The target was a Fido domain-containing protein, with this sequence: MLVELACAVNQGCGDRITESGEPESYLGFTVDRASLESAVYAPFQLLSGHPRYASVFDRGATLTVHIAITHPFADGNKRTALIVGLTYLRLFSIHVRAPKGKEPDLATGEEGTQLMEYIVTHSANLDSVIAHTSRAFQRWADIDDLAQRYRQK

The starting minibinder had this sequence: MTLLQFLKLFKLGLENIEKYSKKPGGKASRAKKLLTKNVIKYMKEKYGEEFSSQEDIIKKYKELEAQ

All structures and binding changes here were computed by a predictive model, not measured.

## Design 1: Q5W

Let's begin in the binder's first helix, where Q5W replaced a glutamine that only grazed target L91 and F92. Predicted affinity was compromised, so the start remained the running best. The tryptophan lay against target L91, but binder M1 lost that contact, and binder L9 lost target L5. Perhaps the large ring displaced its neighbors.

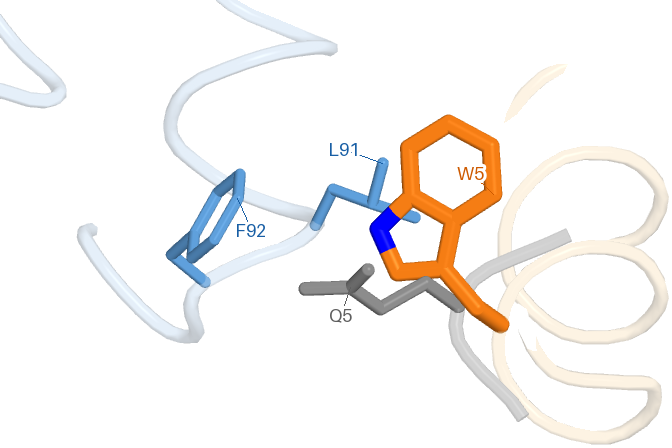
Here is Q5W beside target L91 and F92, with the old side chain gray, the new one orange and target residues blue. Dashes in these pictures mark polar contacts in a single prediction; the discussion ignores those that don't recur across predictions.

## Design 2: F6D

One position along, F6D replaced a phenylalanine resting against target M1. Introducing it improved predicted binding, and it was carried forward. The aspartate kept that contact, while binder Y42 gained a hydrogen bond to the target's M1 backbone and contact with target E4. An acidic side chain may suit the target's amino terminus better than an oily ring.

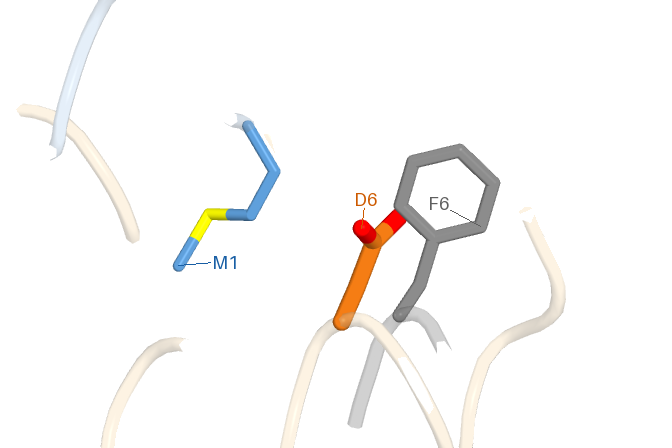
F6D is shown next to target M1.

## Design 3: Y20F

Y20F removed the hydroxyl from a first-helix tyrosine touching target I83, D105 and A107. With it swapped in, the modelled binder ended up binding much like the running best, so tyrosine stayed. Phenylalanine held the same partners, and its backbone hydrogen-bonded to target R79. The hydroxyl seemed dispensable.

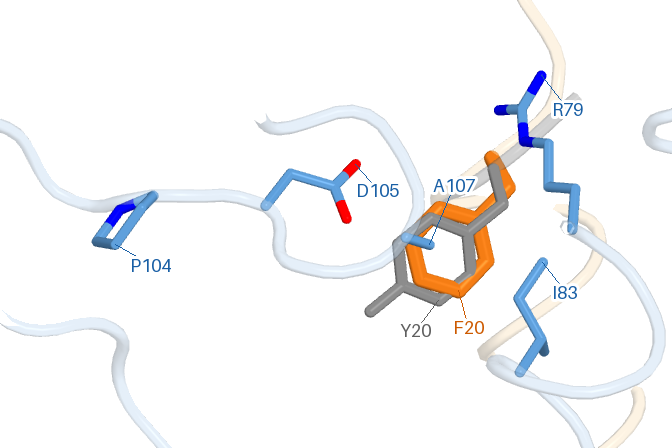
Y20F appears among target R79, I83, D105 and A107.

## Design 4: K27R

Over in the second helix, K27R replaced a lysine that touched target G12 and hydrogen-bonded to the G14 backbone. This variant was predicted to bind the target better than the running best, and it was kept. Arginine still touched G12 but lost the hydrogen bond, so the contacts didn't explain the gain.

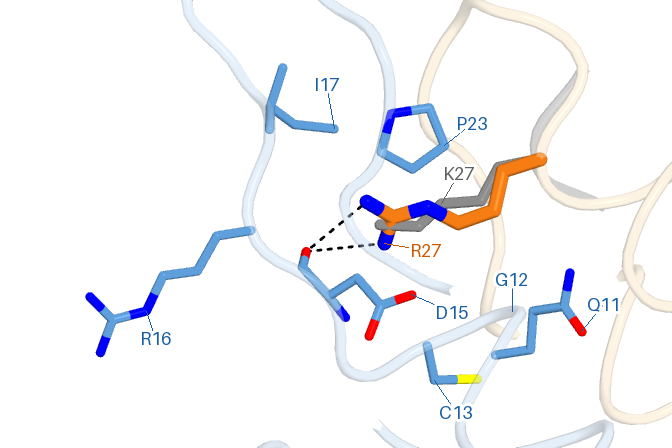
Here you see K27R with target Q11, G12 and C13.

## Design 5: Y20V

Y20V put valine in place of the tyrosine, which by now touched target C13, I83, A107 and T108 and hydrogen-bonded to D105. The computed change in binding was a decrease, and valine was dropped. Of those partners it reached only I83, and binder K19 lost its salt bridge to target D105. Valine was probably too short to span a patch that either aromatic ring could cover.

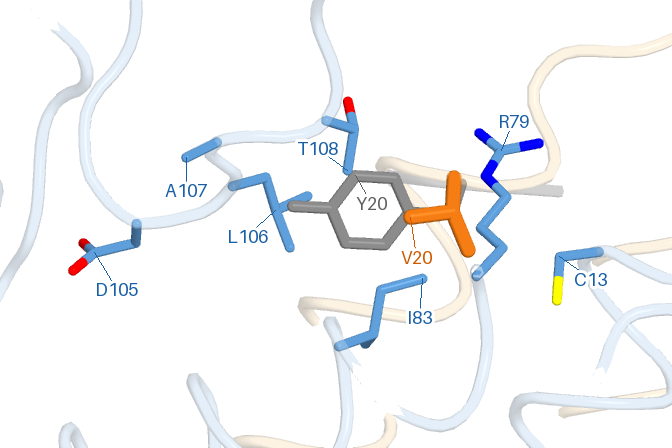
Y20V is drawn with target C13, I83, D105, A107 and T108.

## Design 6: N16T

N16T changed a first-helix asparagine that leaned on target I83 and hydrogen-bonded to T87. Predicted affinity improved, and N16T joined F6D/K27R in the running best. Threonine kept the hydrogen bond but gave up I83, while binder L9 gained target L5 and binder L12 took over target L91 from L9. A more compact polar residue may have let the helices settle together better.

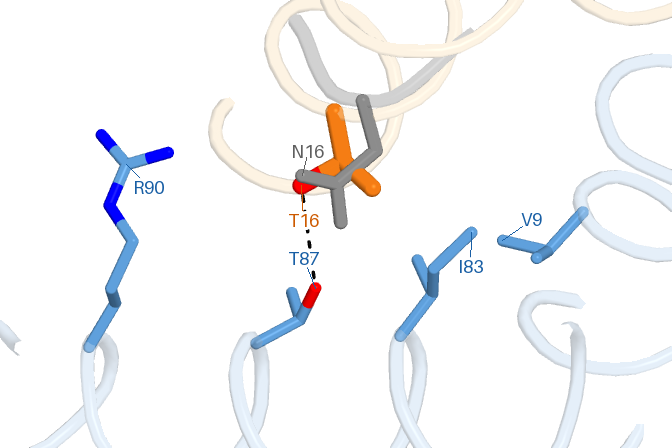
This view shows N16T near target I83 and T87.

## Design 7: D6E

D6E lengthened the acidic side chain touching target M1. Introducing it brought no real shift in predicted binding, so aspartate stayed. Glutamate hydrogen-bonded to the backbone of target M1, suggesting that either acid could suit this chain end.

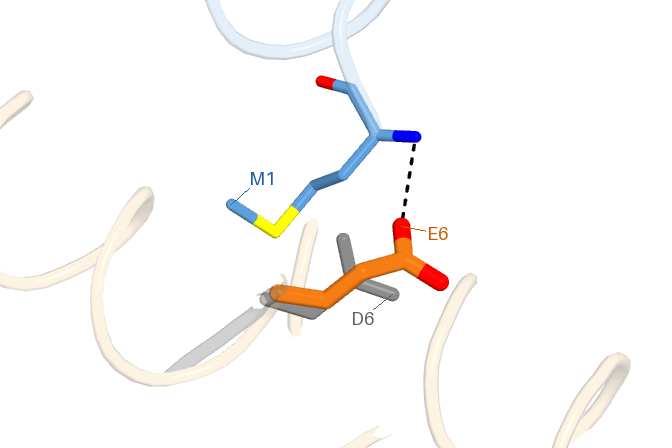
D6E appears beside target M1.

## Design 8: L9Y

L9Y replaced a first-helix leucine nestled against target M1, L2 and L5. With tyrosine swapped in, the design ended up a weaker binder in the prediction and was set aside. The ring kept those partners and added target T87 and L91, but contacts shifted farther along, where binder Y20 lost target C13 and R79. The extra bulk may have nudged the helix out of place. Notice that touching more residues was no guarantee of a gain.

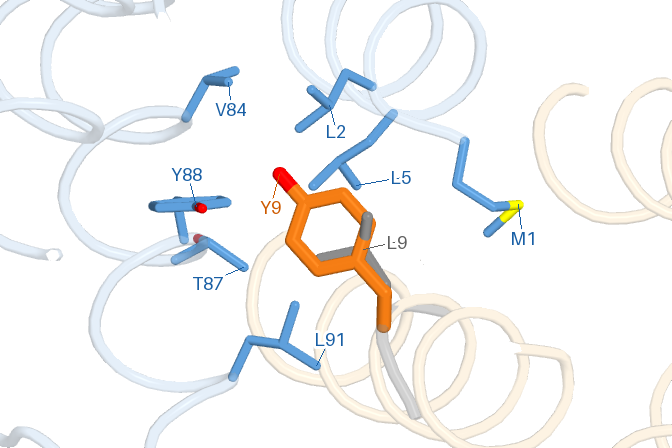
L9Y is shown among target M1, L2, L5, T87 and L91.

## Design 9: E15V

E15V removed a first-helix glutamate that formed a salt bridge with target R90. The variant was predicted to be about as good a binder as the running best, and wasn't adopted. Valine found no lasting partner, while binder K19 paired with target D105. Either the original bridge contributed little, or the new one compensated.

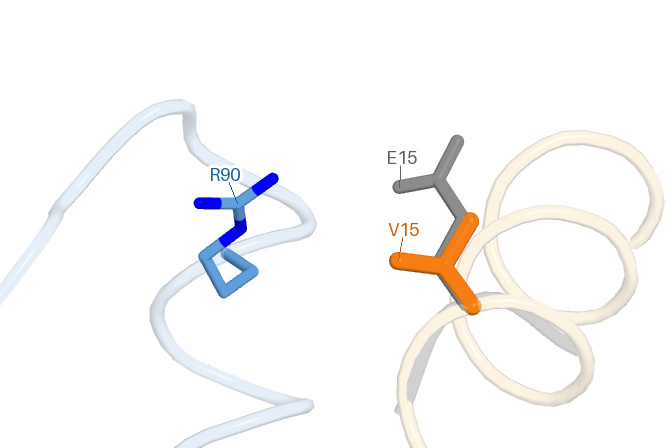
Here is E15V with target R90.

## Design 10: R27S

R27S shortened the second-helix arginine, which now touched target G12 and hydrogen-bonded to the backbones of Q11, G12 and G14. The computed change in binding was essentially none, and arginine stayed. Serine made no consistent target contact, so those hydrogen bonds apparently mattered less than you might expect.

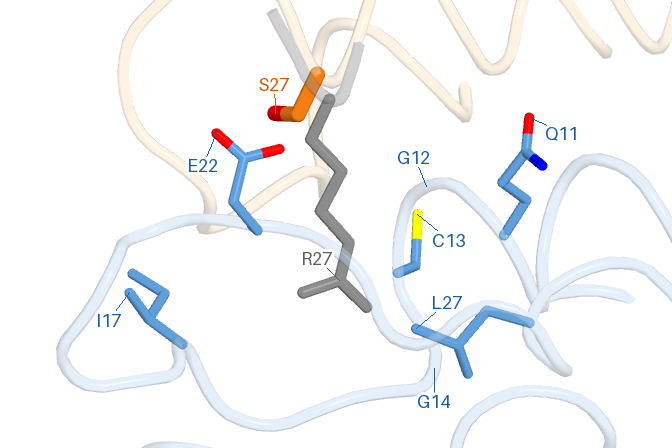
R27S is drawn alongside target Q11, G12 and G14.

## Design 11: R30I

A helical turn away, R30I replaced an arginine salt-bridged to target E24. Predicted affinity was effectively unaltered, and the running best stood. Isoleucine touched target Q11 instead, and binder K22 gained a salt bridge to target D15. These gains may have offset the loss.

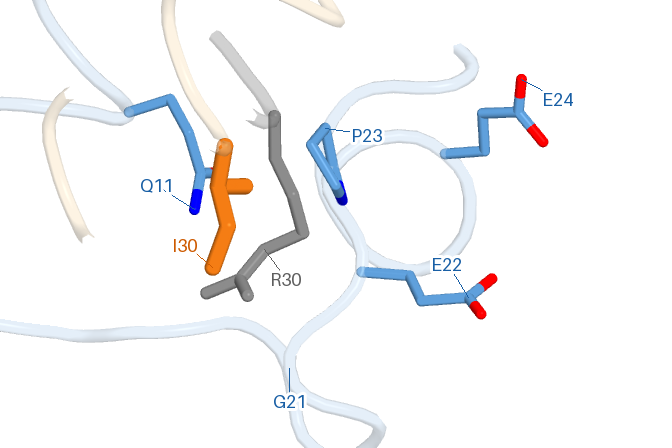
This view shows R30I with target Q11 and E24.

## Design 12: Y42R

Y42R replaced a second-helix tyrosine that lay against target M1 and E4 and hydrogen-bonded to that methionine's backbone. Introducing it left predicted binding about level, so tyrosine remained. Arginine formed a salt bridge with E4, but lost target M1 and came near the positive charge of target R33. Those effects plausibly cancelled.

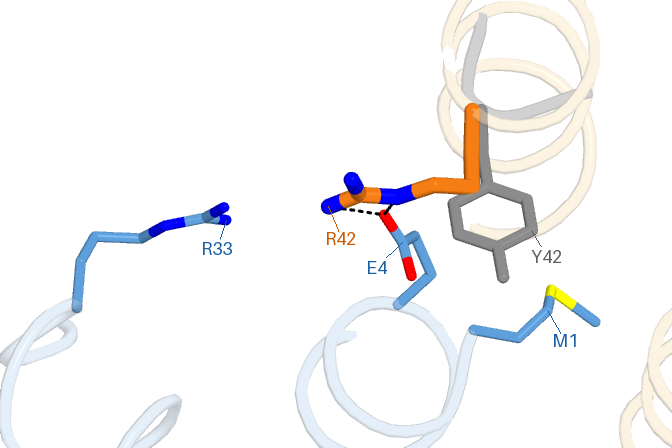
Y42R appears with target M1, E4 and R33.

## Design 13: R30F

R30F put an aromatic ring in place of the arginine paired with target E24. With it swapped in, the modelled binder behaved much like the running best, which was retained. Phenylalanine rested against target Q11 and P23. As with isoleucine, surface contact seemed able to stand in for the charge pair.

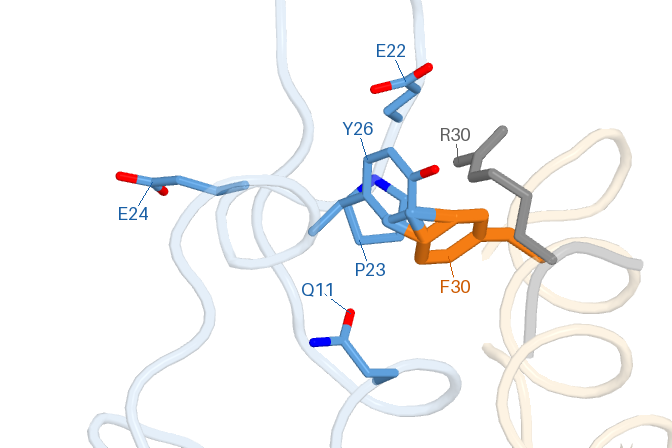
Here is R30F near target Q11, P23 and E24.

## Design 14: R27K

R27K restored the original lysine where arginine was bonding to the target backbone at Q11, G12 and G14. This variant was predicted to bind the target about as well as the running best, so arginine stayed. Lysine kept only the contact with G12. Arginine's earlier advantage didn't reappear with N16T present, so it may have depended on context.

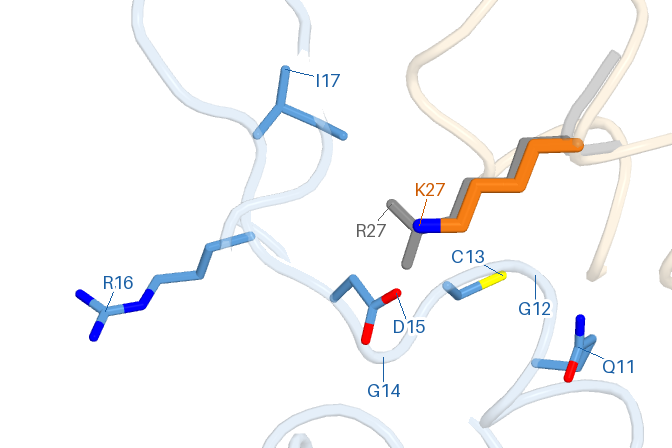
R27K is shown beside target Q11, G12 and G14.

## Design 15: R27L

R27L exchanged that same backbone-binding arginine for a hydrophobic residue. The computed change in binding was negligible, and leucine wasn't kept. It touched target G12 without the hydrogen bonds, again suggesting a tolerant position.

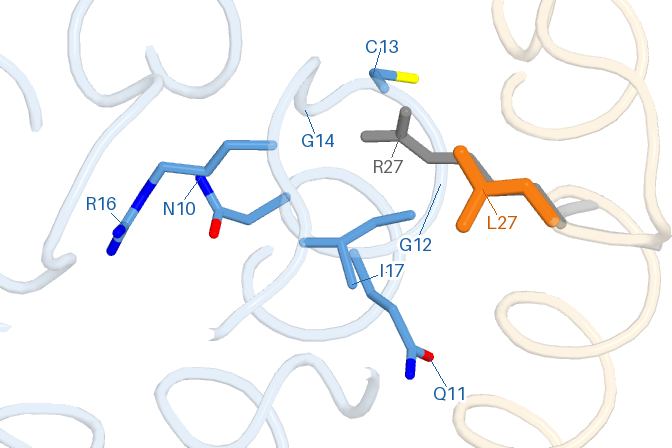
Here you see R27L with target Q11, G12 and G14.

## Design 16: Q5Y

Q5Y replaced the first-helix glutamine that lightly brushed target L91 and F92. Predicted affinity was about unaltered, and glutamine stayed. Tyrosine met target L91, as tryptophan had, but binder M1 kept its contact. The smaller ring may have fitted more easily, although the surrounding design had also changed.

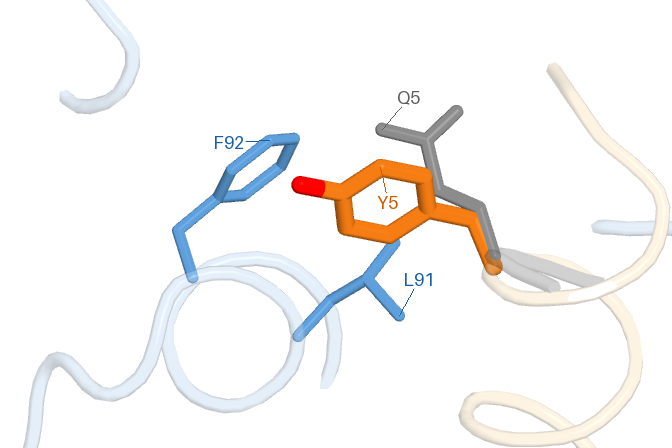
Q5Y is drawn next to target L91 and F92.

## What the target wanted

The best design overall was F6D/N16T/K27R, predicted to bind far better than the start, with a confidently modelled interface. Here is its sequence: MTLLQDLKLFKLGLETIEKYSKKPGGRASRAKKLLTKNVIKYMKEKYGEEFSSQEDIIKKYKELEAQ

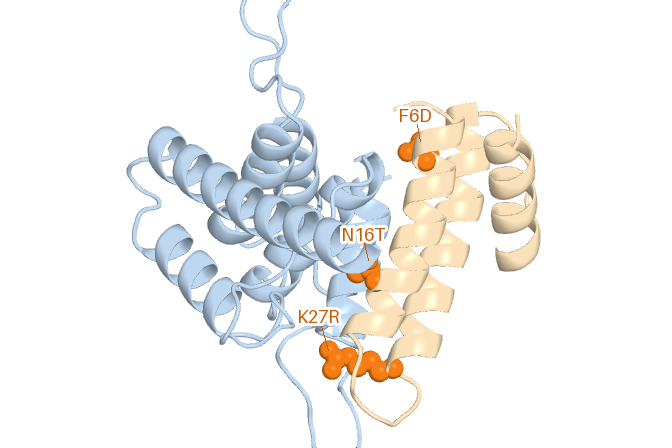
The whole final complex is shown with the target pale blue, the binder pale orange and the F6D/N16T/K27R side chains as orange spheres.

So what should you take away? Along the binder's first helix, the predictions favored an acidic residue at position 6 beside target M1, leucine at 9 against target M1, L2 and L5, and a compact hydrogen-bonding threonine at 16 facing target T87. At 20 they favored an aromatic ring, tyrosine or phenylalanine, across target I83, D105 and A107. Binder L12, I17, L34, L35 and V39 supplied further hydrophobic contact, though they were never varied.

The predictions were more permissive at binder positions 15, 27, 30 and 42, where individual salt bridges or hydrogen bonds could be traded with little effect. Even arginine's edge at 27 wasn't consistent. What they favored avoiding was a poor match in size or character: tryptophan at 5, phenylalanine at 6, tyrosine at 9, or a short valine in place of the ring at 20.